Side-chain changes in a minibinder against a Polarella glacialis DUF4116 domain-containing protein

Target sequence: MGLCASSGTGQSKHLTQEQWHEKQALLADLRRDGTLLRHAPAARREDREVVLVAVAQNGLALAHAAAALRAEPEVVMLAVRQNGLALQYAAEALRKDYAVVQAAARQNADSLHYAAPELKHTDLKELRLRQASQASQSLRLPGPLFSPPGRGPRQGGA

Starting binder sequence: MSRALRIVKEQAEGLTDLAGIASLFYVHARAYQSGGDVTPEEFEETTRYLDEAEAEARRREAAQ

Modelled complex:
Amino acid sequence: MGLCASSGTGQSKHLTQEQWHEKQALLADLRRDGTLLRHAPAARREDREVVLVAVAQNGLALAHAAAALRAEPEVVMLAVRQNGLALQYAAEALRKDYAVVQAAARQNADSLHYAAPELKHTDLKELRLRQASQASQSLRLPGPLFSPPGRGPRQGGA
Amino acid sequence: MSRALRIVKEQAEGLTDLAGIASLFYVHARAYQSGGDVTPEEFEETTRYLDEAEAEARRREAAQ
């Protein structure tokens, strides 16, 4: 029930009782499964509290957050710490932000694929190469493209 | 104990929710990026401390 399409009559922050109840029910569902954010109304995907609960449960829920929240460092940091691949859904400015990219890469070096190019040339790049080598070692593929060498460990990773 | 670790421990004192810990991670990483006073070793040390704080917060949420 969208009775308060405009609450600008002096209580713009106030949710109706029905909206409050619906929000509480949504929050409970998101604590179980953050991907349910994809089905939430636009107003809830713009709601910082709702999005924080969703990405805490599943960082990939960031894909369904409103654009403004995908540009908020704290929201994105929570998402990429849960799942580094959430970096792909962050606003471009945050894919250039060392703090965010470093956190994403620590969680999953494959996230460097989504980082701005200028951030791939240092310690972050080394993390990506190390994790790729590690994944190659753990796979026993009769790979048509490239058999992982049984070795591929990083020597400079003191 | 390094100065950086002392600061991070003080900022993390009593912090138990995931959103708050994520915010502290961001501030911590921003300080490292912009400041010359934190060595890479100090940054790794403080990051490991925050990793443990996050793991504890997740265990508390799972228990509730």
């Amino acid at each position: 029930m969208g009775l308060c399409a405009s609450s600008g009559t002096g209580q713009s922050k106030h949710l109706t009782q029905e909206q409050w109840h619906e929000k509480q029910a949504l929050l409970a569902d998101l604590r179980r499964d953050g991907t349910l954010l994809r089905h939430a109304p636009a107003a809830r995907r713009e709601d910082r509290e709702v999005v924080l609960v969703a990405v805490a449960q599943n960082g990939l829920a960031l894909a369904h957050a409103a654009a403004a929240l995908r540009a908020e460092p704290e929201v994105v940091m929570l998402a990429v710490r849960q799942n580094g691949l959430a970096l792909q859904y962050a606003a471009e400015a945050l894919r250039k932000d060392y703090a965010v990219v470093q956190a994403a890469a620590r969680q999953n070096a494959d996230s460097l694929h989504y980082a701005a190019p200028e951030l791939k040339h240092t310690d972050l790049k080394e993390l990506r190469l190390r994790q790729a080598s590690q994944a190659s070692q753990s796979l026993r593929l009769p790979g048509p493209l490239f058999s992982p060498p049984g070795r591929g460990p990083r020597q400079g990773g003191a | 104990m390094s100065r950086a670790l002392r600061i991070v421990k003080e900022q993390a004192e009593g912090l138990t929710d995931l959103a708050g810990i994520a915010s502290l991670f961001y501030v911590h990483a921003r300080a490292y990026q912009s400041g010359g006073d934190v060595t890479p070793e100090e940054f790794e040390e403080t990051t490991r401390y925050l990793d443990e704080a996050e793991a504890e917060a997740r265990r508390r949420e799972a228990a509730q």

The site was a largely helical surface of the target, where the nonpolar Ala56, Pro73, Met77, Leu78, Ala99 and Val100 lay among the charged Glu74, Arg81, Asp97 and Arg106. The 64-residue binder faced it with its second and third helices. All structures and binding outcomes described here were computed, not measured.

The Y26H mutation replaced a helix 2 tyrosine that contacted target Pro73, Met77, Asp97, Ala99 and Val100 and hydrogen-bonded to Asp97. Following Y26H, the binder was predicted to bind more weakly than the starting design, which remained the incumbent. Histidine kept the hydrogen bond but lost Val100 as the binder moved, suggesting that the larger ring's packing mattered.

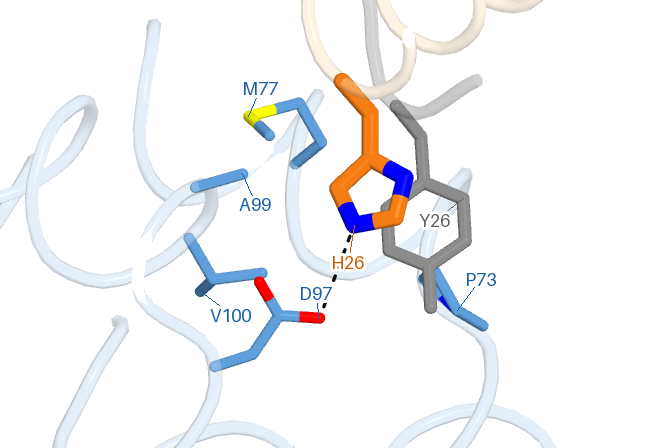
Y26H beside target Pro73, Met77, Asp97, Ala99 and Val100, with the old side chain gray, the new one orange and target residues blue. Here and below, any dashes link polar atoms that lie close in one sampled model; the description keeps to bonds found in a majority of the models.

L18Y altered a helix 2 leucine resting against target Ala56. This mutation worsened predicted binding greatly. Tyrosine also reached target Val53 and Leu78, but binder Ala22 lost target Met77. The bulkier ring may have levered the helix out of position.

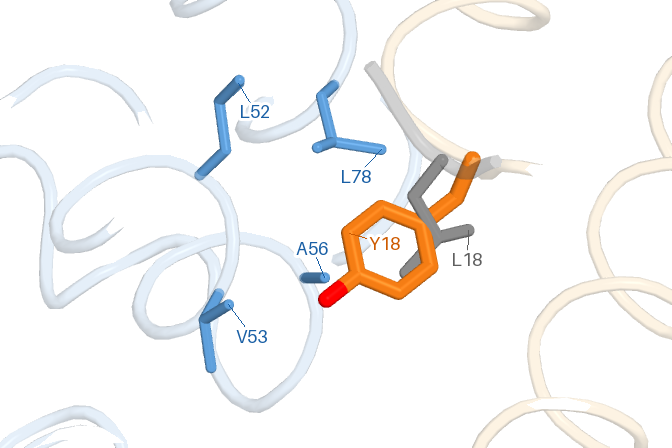
L18Y near target Leu52, Val53, Ala56 and Leu78.

F43T and R58L were made together in helix 3, where Phe43 touched target Gln102 and Arg58 hydrogen-bonded to the backbone of target Ala56. The variant's affinity was estimated to be lower than the incumbent's. Thr43 made no lasting contact, and Leu58 touched Ala56 without the hydrogen bond. The displaced binder gained a salt bridge from its Glu61 to target Arg31, evidently too little to compensate.

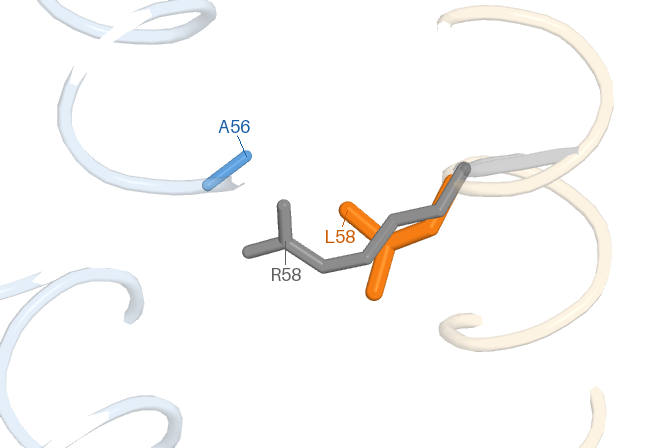
R58L beside target Ala56.

R58A alone changed the arginine that bonded to target Ala56. With R58A, modelled binding weakened sharply. Alanine lost touch with the target and the binder shifted, implying that the long hydrogen-bond donor helped secure this end of helix 3.

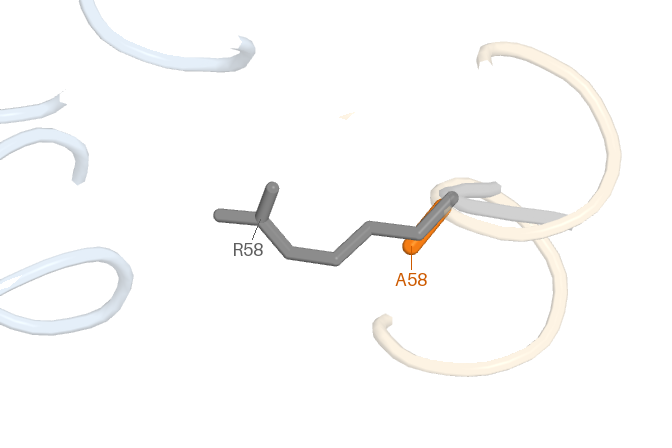
R58A, with no target residue near enough to draw.

A29G removed a helix 2 methyl group lying against target Ala99. After this mutation the binder was predicted to bind more strongly, and the variant became the incumbent. Glycine only grazed Ala99. Although glycine usually destabilizes helices, the space it freed may have let the binder settle more favorably.

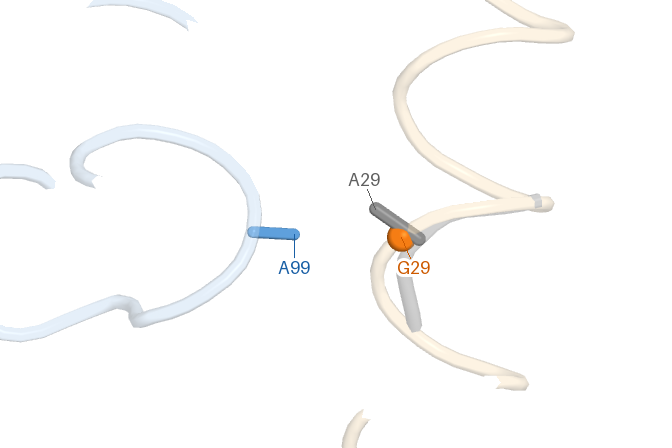
A29G beside target Ala99.

A22P and F25Y changed helix 2 residues that both touched target Met77, with Ala22 also meeting Leu78 and Phe25 meeting Arg81. The pair greatly worsened predicted binding, and the binder could not be placed reliably. Proline disrupts helical hydrogen bonding and tyrosine adds a hydroxyl that needs a partner, so either could have been responsible.

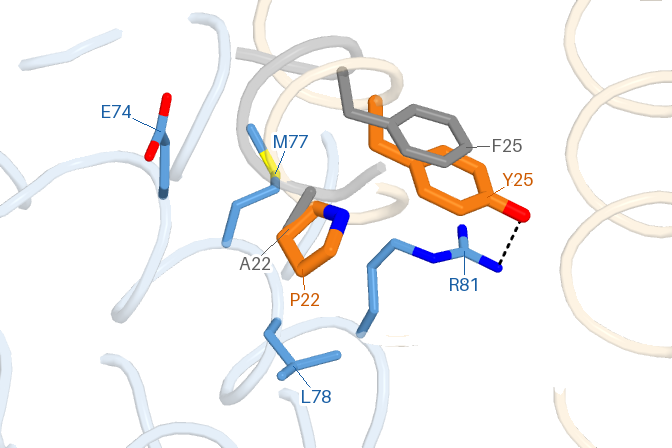
A22P and F25Y near target Glu74, Met77, Leu78 and Arg81.

R30Y was combined with E61D. In the incumbent, Arg30 of helix 2 touched target Ala99 and formed a salt bridge with Asp97, while Glu61 of helix 3 had no persistent partner. Estimated affinity fell far below the incumbent's. The binder adopted another orientation, with Tyr30 skimming Ala99 and Asp61 unengaged. Loss of the salt bridge was a plausible cause, though it was not isolated.

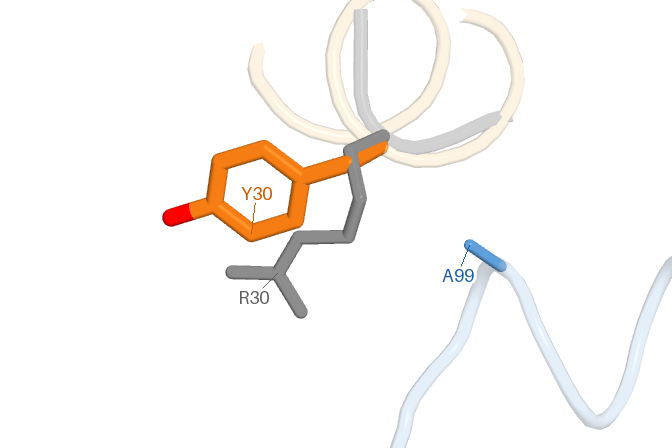
R30Y beside target Ala99.

F25M exchanged the ring against target Met77 and Arg81 for a flexible chain. With F25M, computed binding weakened. Methionine kept both neighbors in a shifted complex, but a flat, rigid ring probably fitted better against the methionine and arginine side chains.

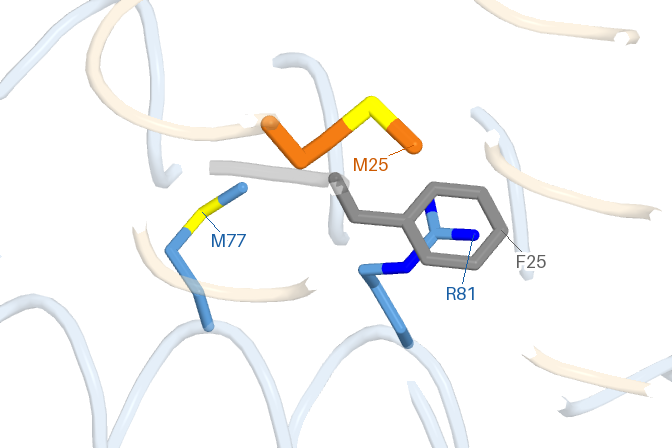
F25M beside target Met77 and Arg81.

Q33K and A53L changed a helix 2 glutamine touching target Tyr98 and a helix 3 alanine with no regular target contact. Following these mutations, the binder was expected to bind more strongly, and both were carried forward. Lys33 still lay against Tyr98, and Leu53 stayed off the interface. Lysine can interact favorably with aromatic rings, but the contacts did not reveal which mutation helped.

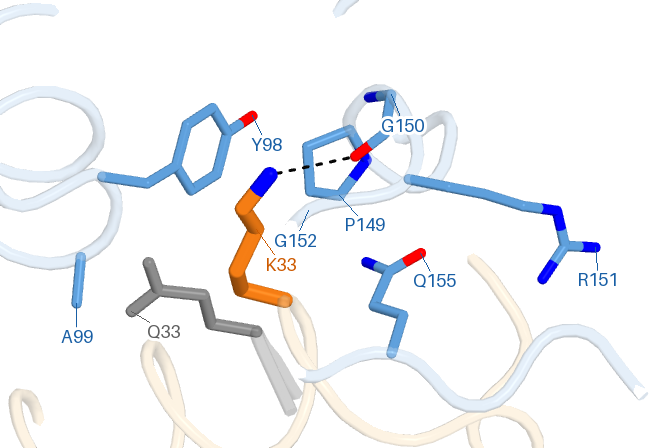
Q33K near target Tyr98, Ala99 and residues including Pro149 and Arg151.

S23A and H28N both fell in helix 2, where Ser23 touched target Glu74 and His28 had no lasting target contact. This pair improved predicted binding and gave a new incumbent. Ala23 retained Glu74, and Asn28 remained unengaged. Alanine's preference for helices may have contributed, although the contacts left the gain unexplained.

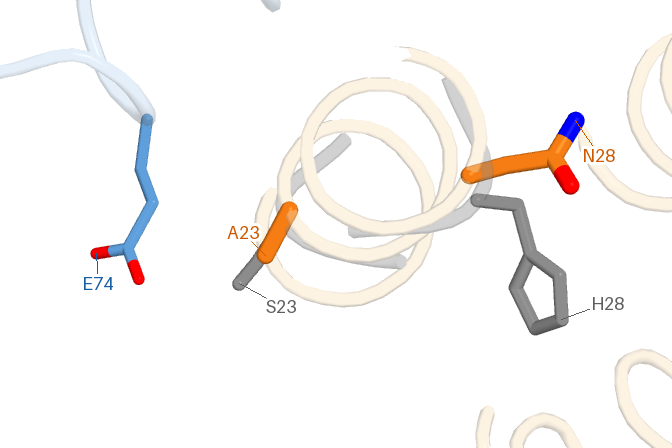
S23A and H28N, with target Glu74.

A22S and F25H altered the alanine against target Met77 and Leu78 and the phenylalanine against Met77 and Arg81. The variant's affinity was estimated to be much lower than the incumbent's, and no dependable complex emerged. Both replacements brought polar groups to a largely nonpolar patch, where shedding water would probably be costly.

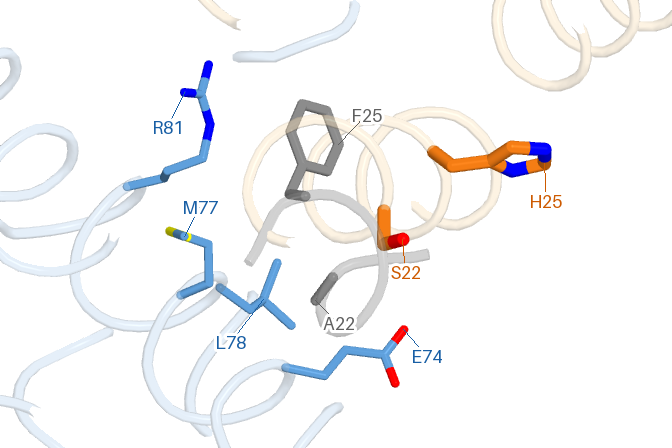
A22S and F25H near target Glu74, Met77, Leu78 and Arg81.

A22I accompanied F43H, changing the binder's contacts with target Met77 and Leu78 and with Gln102, respectively. With these mutations, modelled binding weakened severely and the binder's position became uncertain. Branched isoleucine may have crowded a space suited to alanine, but the histidine could also have contributed.

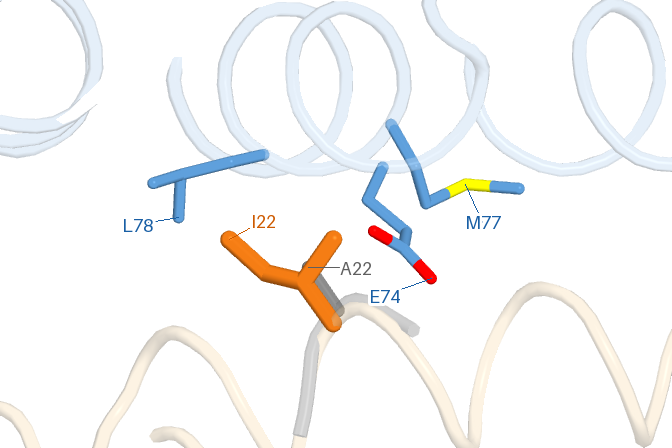
A22I superposed on the earlier complex, near target Glu74, Met77 and Leu78.

L18Y was paired with F25W. Leu18 now only brushed target Ala56 and Leu78, while Phe25 still met Met77 and Arg81. Following this pair, the binder was predicted to bind far more weakly, with no trustworthy placement. Added bulk was a likely cause, but L18Y had already fared badly alone, so tryptophan's own effect remained unknown.

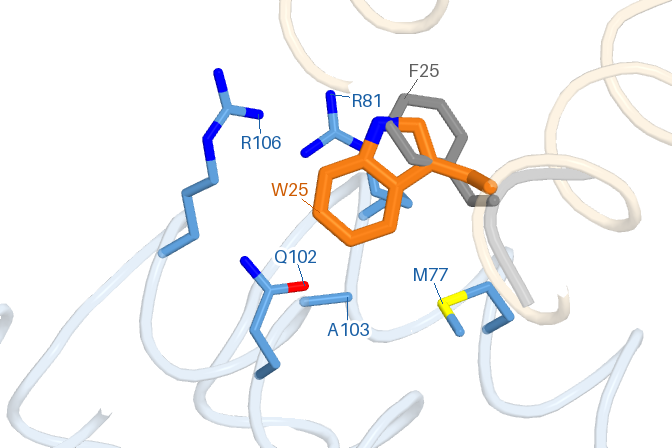
F25W superposed on the earlier complex, near target Met77, Arg81, Gln102, Ala103 and Arg106.

F25S and T46I replaced the ring against target Met77 and Arg81 and a helix 3 threonine with no consistent target contact. Together they worsened predicted binding greatly. Neither new residue engaged the target, and the binder docked differently. Serine was probably too small and polar to stand in for phenylalanine, although T46I was not tested separately.

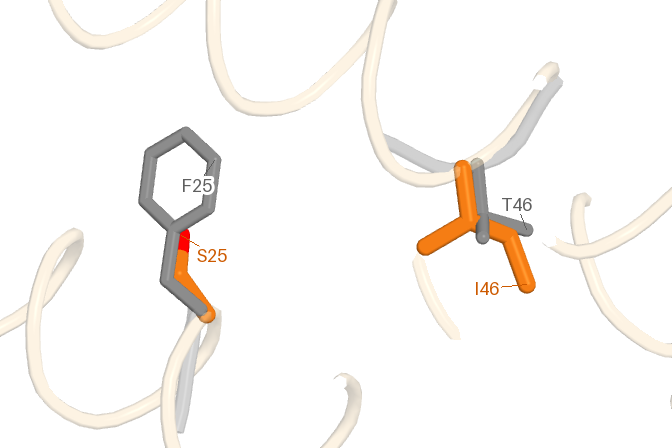
F25S and T46I, with no target residue near enough to draw.

F25D put a carboxylate in place of the same ring beside target Met77 and Arg81. Estimated affinity was far lower than the incumbent's. Despite the nearby arginine, aspartate found no stable partner, and binder Glu54 lost its packing against Arg81. The position appeared to need nonpolar surface more than complementary charge.

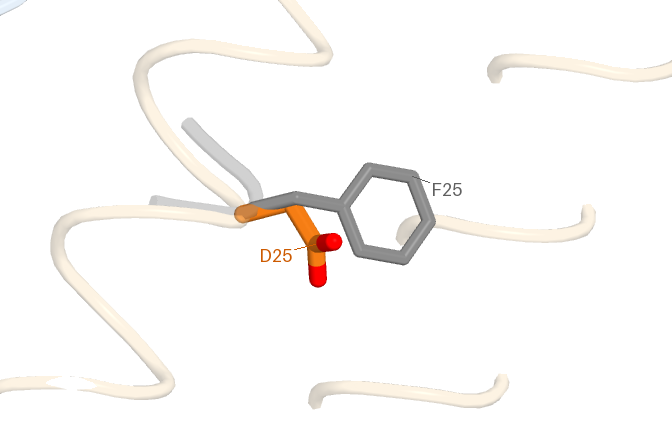
F25D, with no target residue near enough to draw.

R30K changed the arginine that touched target Ala99 and paired with Asp97. With R30K, predicted binding held roughly steady, and the incumbent was retained. Lysine preserved both interactions, suggesting that either long, positive side chain could serve.

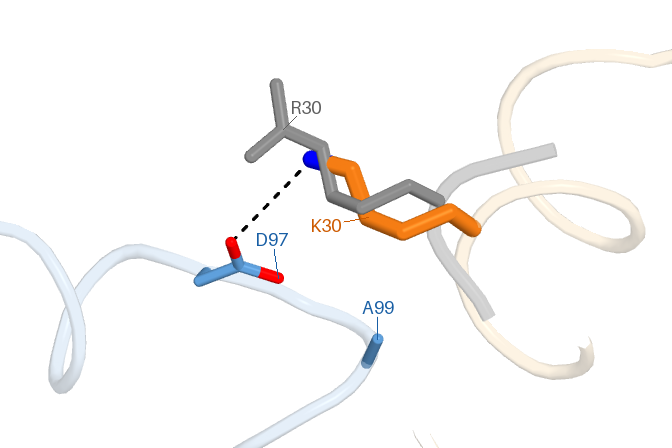
R30K beside target Asp97 and Ala99.

The best design carried S23A, H28N, A29G, Q33K and A53L. Its interface was modelled with confidence, and it was predicted to bind far better than the starting design.

Final binder sequence: MSRALRIVKEQAEGLTDLAGIAALFYVNGRAYKSGGDVTPEEFEETTRYLDELEAEARRREAAQ

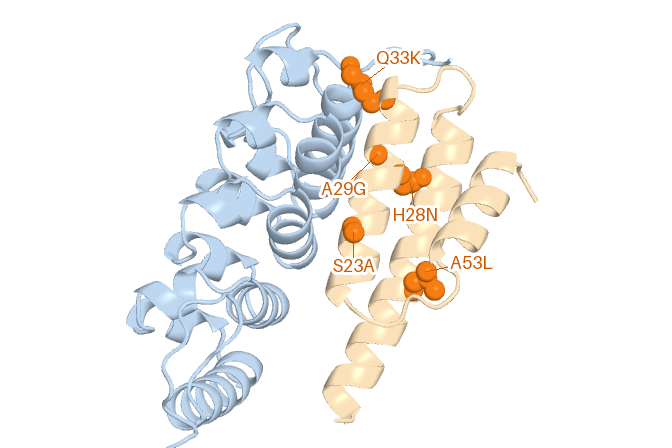
The final complex, with the target pale blue, the binder pale orange and side chains that differ from the start as orange spheres.

The predictions favored a helix 2 core of Phe25 against target Met77 and Arg81, Tyr26 spanning Pro73 to Val100 and bonding to Asp97, and a small Ala22 against Met77 and Leu78, although Ala22 was never varied alone. Around this core they favored glycine at binder position 29 and arginine or lysine at 30, opposite target Asp97. Ala23 and Lys33 belonged to favorable pairs of mutations. On helix 3, they favored keeping Arg58 for the backbone of target Ala56. Binder Phe43 against Gln102, and the salt bridges from Asp51 and Glu54 to target Arg81 and from Asp51 to Arg106, completed the interface but were not tested individually. The predictions disfavored tyrosine at binder position 18, histidine at 26, shortening Arg58, and every replacement tried for Phe25, with the flexible, nonpolar methionine costing least.